Scientist: A threonine follows a proline in a loop of our target, an AsnC family transcriptional regulator from the Terrabacteria group, and faces a 64-residue minibinder.

The target reads: MASWTFLTNHAHVLLCVAHDPGIRHRDLAERVGITERAAQRIVTDLVDAGYLKREKVGRRNRYQLDPTLPLRHPLERDHAIGEILAVLQDKPGEE

The starting binder reads: SNGKHIIKFAKQTILNYEPKYKEPEAQKLFKKLKKAIKEEDVKEIKKLLRQLFRLILKIRRANQ

The two are predicted to dock like this:
């Protein structure tokens, strides 16, 4: 396993949610490789910044994603998050 | 398999954003995206989505 990755765990969470909008936080934490508490904090960050909108569907959370928002670092800010999602959409968990 | 998810994402993108972005350049991209979806051309879909989201960001910033 690599000791570091090019994308932050916020990006990894977005990729997982884009793939499975109803993903449970336990499964999200497992796929990203973080604790459930860390996953909950990242989801809250993304909701607070407008990248995700949380909705309840029965007993489960379901997320709507806004792919039109910009990336956040000055080196990246001329690109929208949807560009990354389009490039990487396949395969965090599908064959 | 590979194409199912990106095609679903592209269809949803059209549904969500075509009514909102009527600029001629955006309308051209939506038309091309619909054609790429019909043809199930995954490479073209990904290319057009990247162009579209970048264009939408530029439009939003110009209207601030």
């Amino acid at each position: 396993m690599a000791s570091w990755t090019f994308l932050t765990n916020h990006a990894h969470v977005l990729l997982c949610v884009a793939h499975d909008p109803g993903i449970r936080h336990r499964d999200l934490a497992e796929r990203v490789g973080i604790t459930e508490r860390a996953a909950q904090r990242i989801v809250t960050d993304l909701v607070d910044a407008g990248y995700l909108k949380r909705e309840k569907v029965g007993r489960r959370n379901r997320y709507q994603l806004d792919p039109t928002l910009p990336l956040r670092h000055p080196l990246e800010r001329d690109h929208a998050i949807g560009e990354i999602l389009a490039v990487l959409q396949d395969k965090p968990g599908e064959e | 398999s590979n194409g199912k998810h990106i095609i679903k994402f592209a269809k949803q993108t059209i549904l969500n954003y075509e009514p909102k972005y009527k600029e001629p350049e955006a309308q051209k991209l939506f038309k091309k995206l619909k054609k790429a979806i019909k043809e199930e051309d995954v490479k073209e879909i990904k290319k057009l989505l990247r162009q579209l989201f970048r264009l939408i960001l530029k439009i939003r910033r110009a209207n601030q």

Colleague: That is the target's Thr68, and the binder meets the surrounding surface with helices 1 and 3. Every structure and outcome here is computed, and none comes from a binding measurement.

Scientist: Mutations go into the best binder so far, the parent sequence. Is p.Phe53His predicted to improve recognition?

Colleague: No, predicted recognition worsens sharply. Phe53, in helix 3, rests against the target's Pro67, Thr68 and Gly82. With histidine, the binder cannot be placed reliably, so the smaller, polar ring may suit this patch poorly.

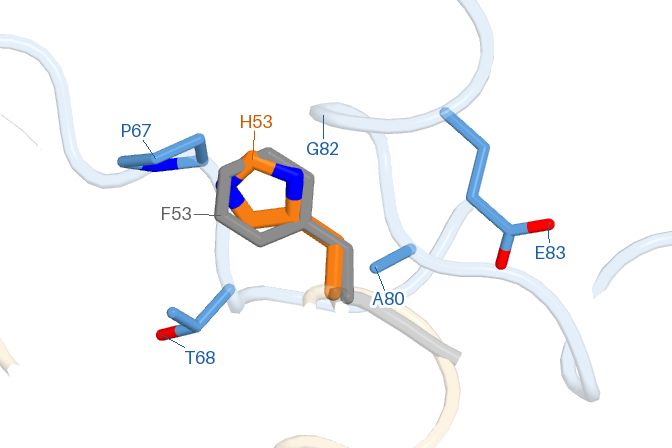
The p.Phe53His mutation near target Pro67, Thr68 and Gly82, with the old side chain gray, the new one orange and target residues blue. These views use one predicted model apiece and draw its polar contacts as dashes; the text counts only contacts that most of the models share.

Scientist: Would p.Phe9Leu, in helix 1, be expected to raise or lower binding?

Colleague: Lower it, most likely. Phe9 lies against the target's Leu85, whereas leucine only grazes Leu85 and Ala86, and binder Ile6 loses target Gln89. Leucine probably lacks the ring's reach.

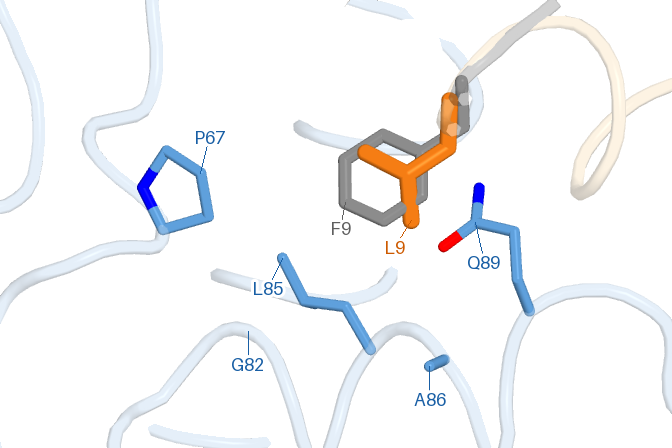
The p.Phe9Leu mutation beside target Leu85, Ala86 and Gln89.

Scientist: Is the p.Arg60Gln candidate modelled to bind more or less avidly?

Colleague: About equally avidly. Both side chains hydrogen-bond from helix 3 to the target's Thr68, so arginine's charge appears dispensable. The starting sequence remains the parent.

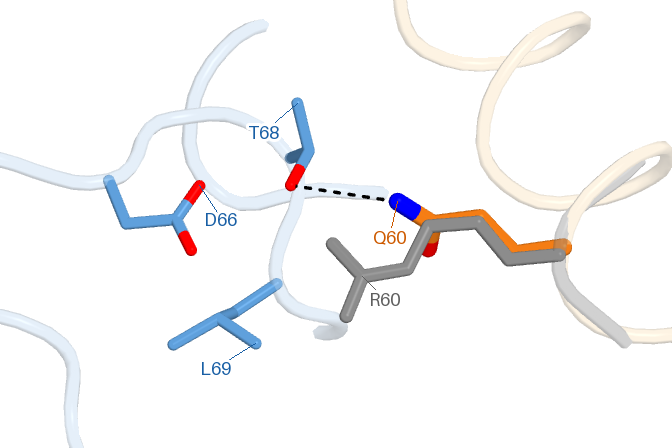
The p.Arg60Gln mutation beside target Thr68.

Scientist: Evaluate p.Leu57Ser: better, worse or equivalent?

Colleague: A worse binder, by prediction. Leu57, in helix 3, nestles among the target's Pro70, Asp78, His79 and Ala80. Serine trades that for a hydrogen bond to the target's Thr68 backbone, apparently too little compensation for the lost packing.

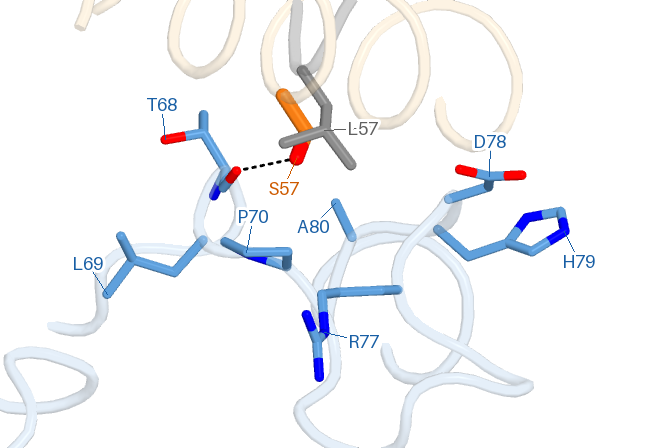
The p.Leu57Ser mutation among target Thr68, Pro70, Asp78, His79 and Ala80.

Scientist: Does p.Asn2His improve computed recognition?

Colleague: No; computed recognition hardly changes. Asn2, in the binder's opening loop, has no lasting contact. Histidine reaches the target's terminal Glu95, but contact between chain ends that may be mobile seems worth little.

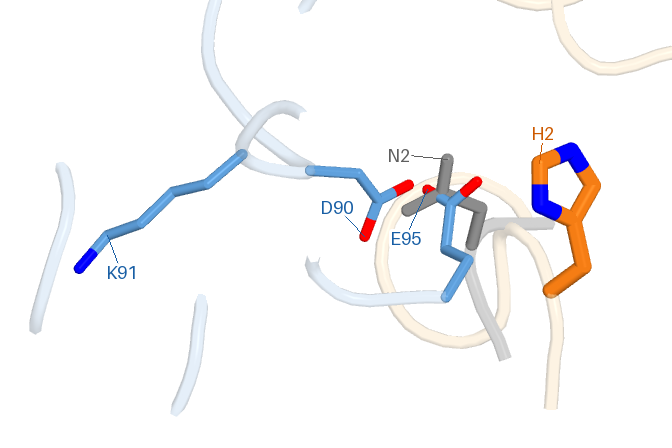
The p.Asn2His mutation near target Glu95.

Scientist: Should we expect p.Lys46Arg to raise or lower binding?

Colleague: Raise it, most likely. Lys46, in helix 3, forms a salt bridge with the target's Asp90. Arginine instead hydrogen-bonds to the backbone of Ala86, Gln89 and Asp90, where its broad guanidinium group plausibly suits the carbonyls at the end of a target helix. Binder His5 also gains contact with Asp90 and Phe9 with Pro67, while Ile6 loses Gln89. This becomes the parent sequence.

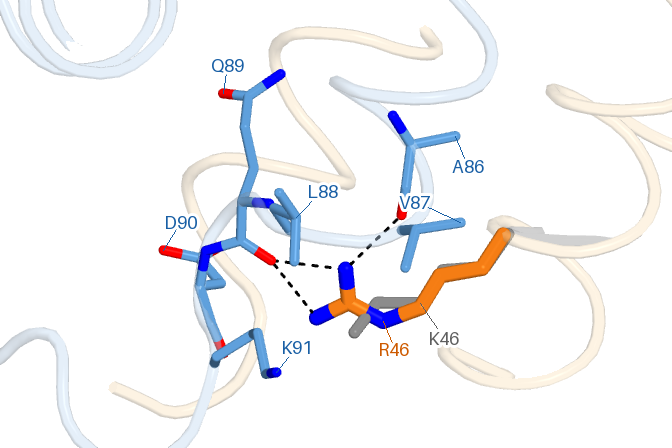
The p.Lys46Arg mutation beside target Ala86, Gln89 and Asp90.

Scientist: Would p.Leu49Met bind more or less avidly than that parent?

Colleague: Equally avidly, near enough, in the prediction. Leu49, in helix 3, leans on the target's Ala86, which methionine merely brushes. A close fit seems unnecessary here, and leucine stays.

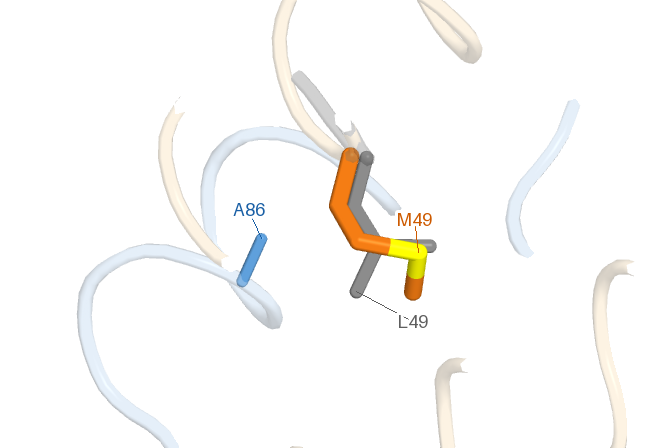
The p.Leu49Met mutation opposite target Ala86.

Scientist: How would you rate p.Phe53Ile?

Colleague: A far worse binder, as modelled. Isoleucine keeps the target's Pro67 and Gly82 but loses Thr68. Binder Leu57 also loses target Asp78, although binder Arg50 gains a salt bridge to Glu83. Taken with histidine, this suggests the site needs a broad, nonpolar ring, which can lie close against a glycine.

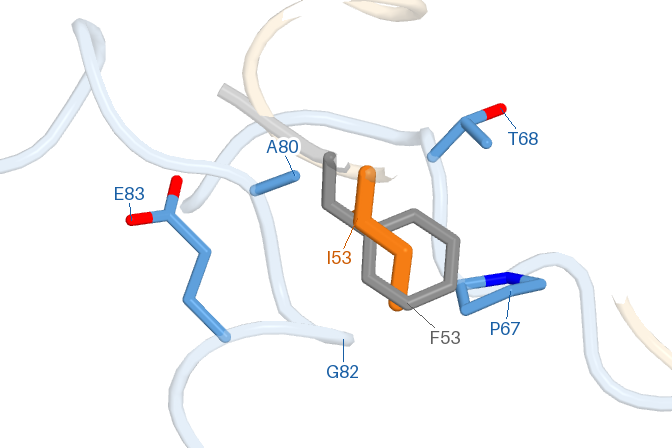
The p.Phe53Ile mutation near target Pro67, Thr68 and Gly82.

Scientist: Does p.Arg60Lys confer better predicted recognition?

Colleague: Yes, predicted recognition improves. Lysine keeps arginine's hydrogen bond to the target's Thr68 and adds one to that residue's backbone. Its compact amino group may fit this loop better than the ends of arginine or glutamine. Lys60 joins Arg46 in the parent sequence.

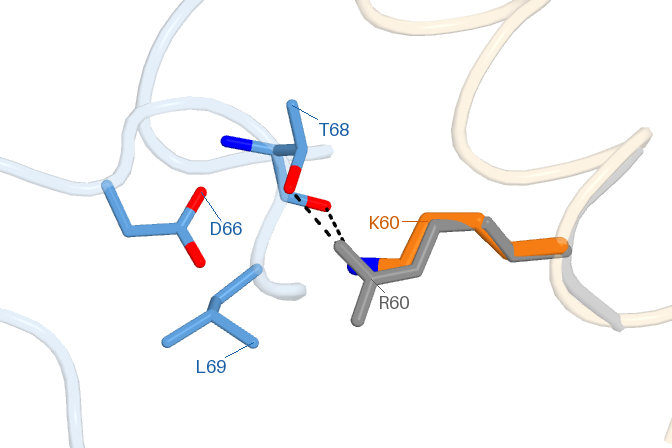
The p.Arg60Lys mutation beside target Asp66, Thr68 and Leu69.

Scientist: Would p.Ile56Thr raise or lower expected binding?

Colleague: It would probably lower it. Ile56, in helix 3, presses on the target's Thr68, which the smaller, polar threonine scarcely reaches. Binder Lys60 now packs against Thr68, but Leu57 loses target Ala80. Nonpolar bulk seems useful here.

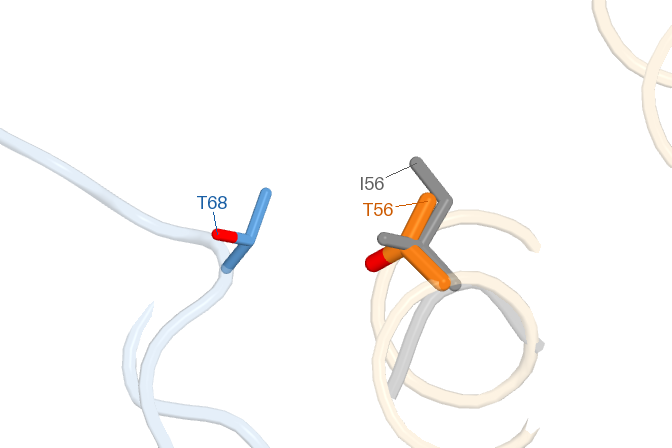
The p.Ile56Thr mutation opposite target Thr68.

Scientist: Is p.Tyr17Asn predicted to bind more or less avidly?

Colleague: Less avidly. Tyr17, in helix 1, covers the target's Pro67 and Thr68, while asparagine retains only a faint contact with Thr68. Aromatic rings stack well on proline, which may be what asparagine lacks.

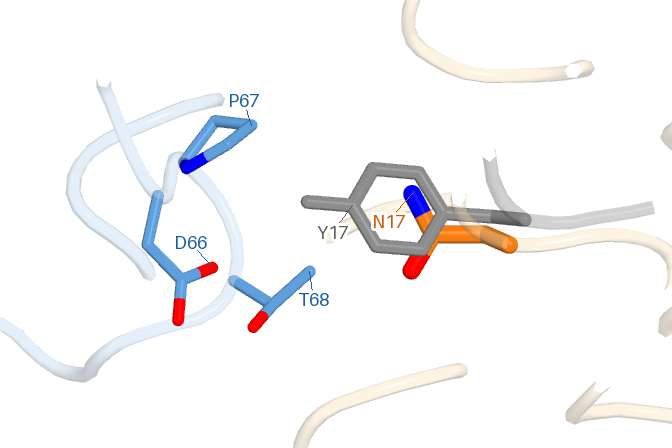
The p.Tyr17Asn mutation beside target Asp66, Pro67 and Thr68.

Scientist: What is your evaluation of p.Leu57Phe?

Colleague: A much worse binder, in the calculation. Phenylalanine keeps the target's Pro70 and Asp78 but gives up His79 and Ala80. Binder Lys60 and Arg61 also lose their hydrogen bonds to the backbones of target Thr68 and Arg77. Serine seemed too small, and this ring is probably too bulky to seat properly.

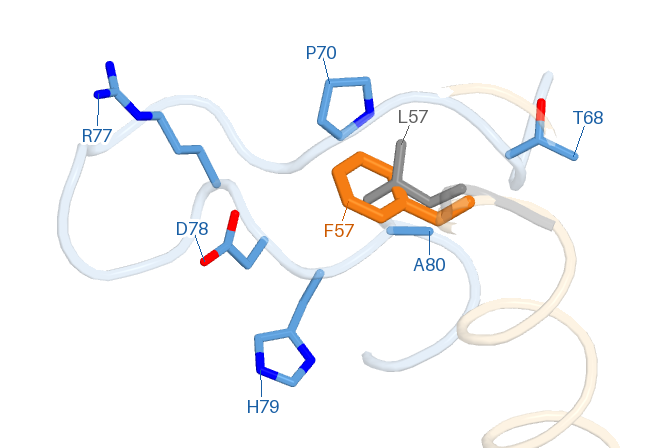
The p.Leu57Phe mutation among target Pro70, Arg77, Asp78, His79 and Ala80.

Scientist: Is recognition expected to improve with p.Leu49Val?

Colleague: No; it is expected to stay about level. Valine, like leucine, touches the target's Ala86. Binder Arg50 gains a salt bridge to Glu83 and loses Val87, and Lys60 loses its bond to the Thr68 backbone. Those shifts may cancel, though the contacts alone cannot tell us. Leucine remains.

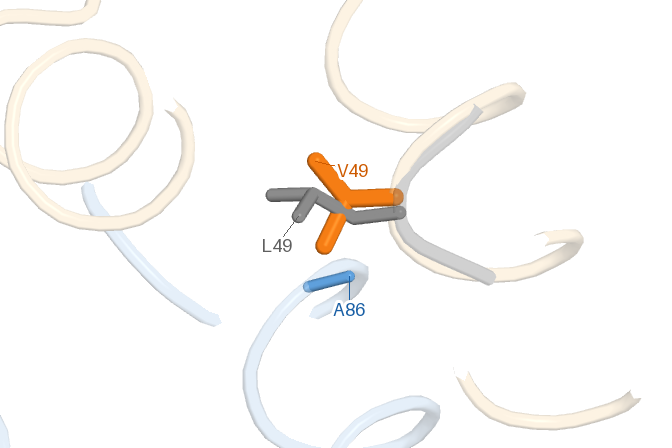
The p.Leu49Val mutation facing target Ala86.

Scientist: Would p.Arg50Val be expected to raise binding or lower it?

Colleague: Raise it, most likely. Arg50, in helix 3, lies against the target's Glu83 and Val87, and valine keeps only Glu83. The contacts don't explain the gain; perhaps a short side chain costs less to immobilize. Val50 enters the parent sequence.

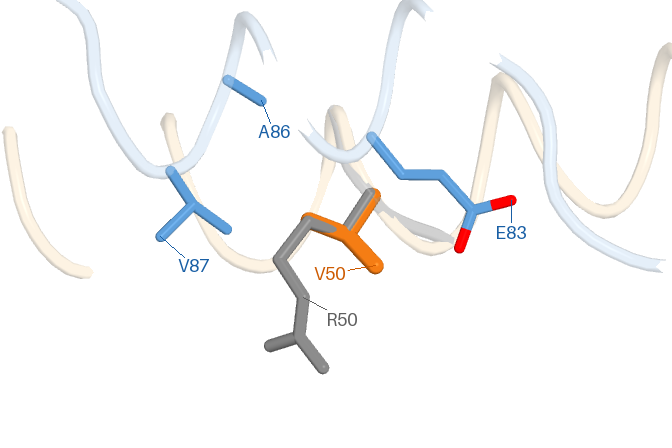
The p.Arg50Val mutation near target Glu83 and Val87.

Scientist: Does the p.Phe9Ile candidate bind more or less avidly in the model?

Colleague: Less avidly, as modelled. In this parent, Phe9 spans the target's Pro67, Leu85 and Gln89, and isoleucine holds only Gln89. As with leucine, a smaller aliphatic side chain seems unable to cover what the ring does.

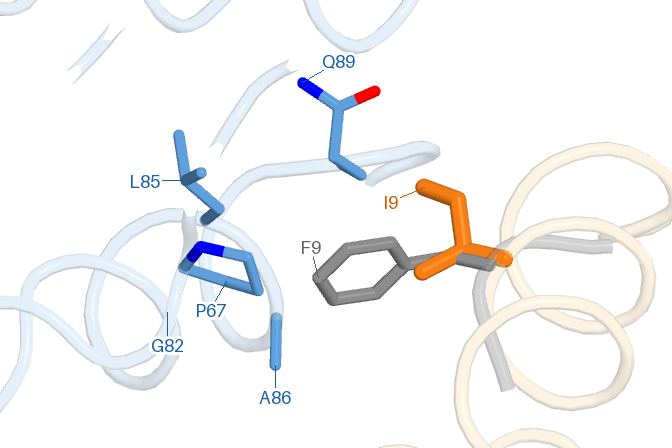
The p.Phe9Ile mutation near target Pro67, Leu85 and Gln89.

Scientist: Evaluate p.Lys8Glu: better, worse or equivalent?

Colleague: Predicted to be roughly equivalent. Neither side chain at this helix 1 position keeps contact with the target, which probably explains why reversing the charge matters so little. Lysine is retained.

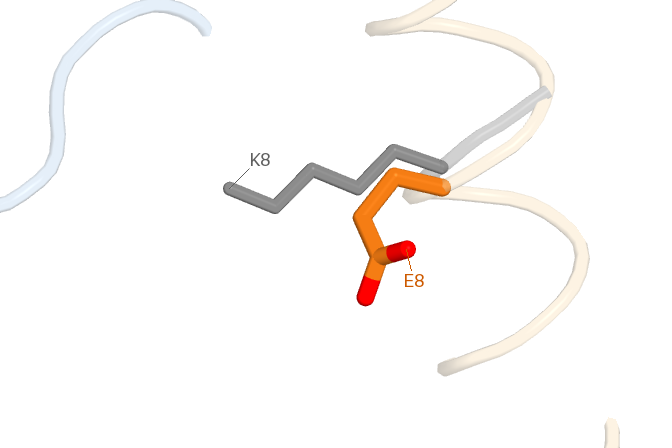
The p.Lys8Glu mutation, with no target residue close enough to draw.

Scientist: Which design comes out best overall?

Colleague: The one carrying p.Lys46Arg/p.Arg50Val/p.Arg60Lys. It is predicted to bind far better than the starting design, with a confidently modelled interface.

Its sequence is: SNGKHIIKFAKQTILNYEPKYKEPEAQKLFKKLKKAIKEEDVKEIRKLLVQLFRLILKIKRANQ

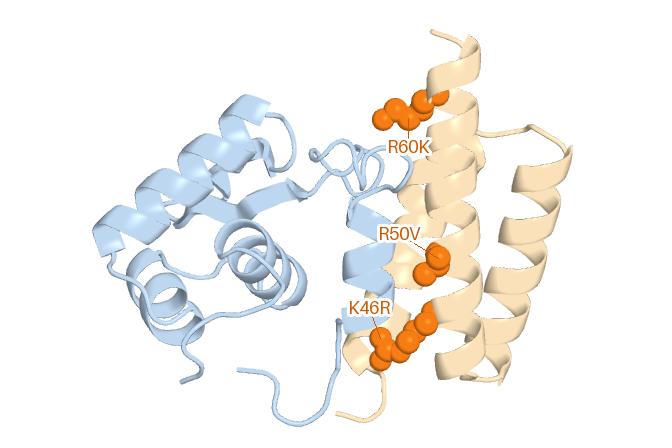
The whole final complex, with the target pale blue, the binder pale orange and the side chains that differ from the start as orange spheres.

Scientist: What does this target want from a binder?

Colleague: The predictions favor close nonpolar packing around the target's Pro67 and Thr68, supplied by the rings of binder Phe53, Phe9 and Tyr17 and the bulk of Ile56. Binder position 57 is best served by a medium-sized leucine against target Pro70, Asp78, His79 and Ala80.

At the edges, they favor donors that reach the target's backbone: binder Arg46 at Ala86 and Gln89, and Lys60 at Thr68. Valine is preferred to arginine at binder position 50, for unclear reasons. Position 49 accepts leucine, methionine or valine, and positions 2 and 8 tolerate the changes tried.

The predictions argue against replacing those rings with smaller side chains or putting small polar residues at binder positions 56 and 57. Above all, they disfavor giving up Phe53 or crowding position 57 with a phenylalanine.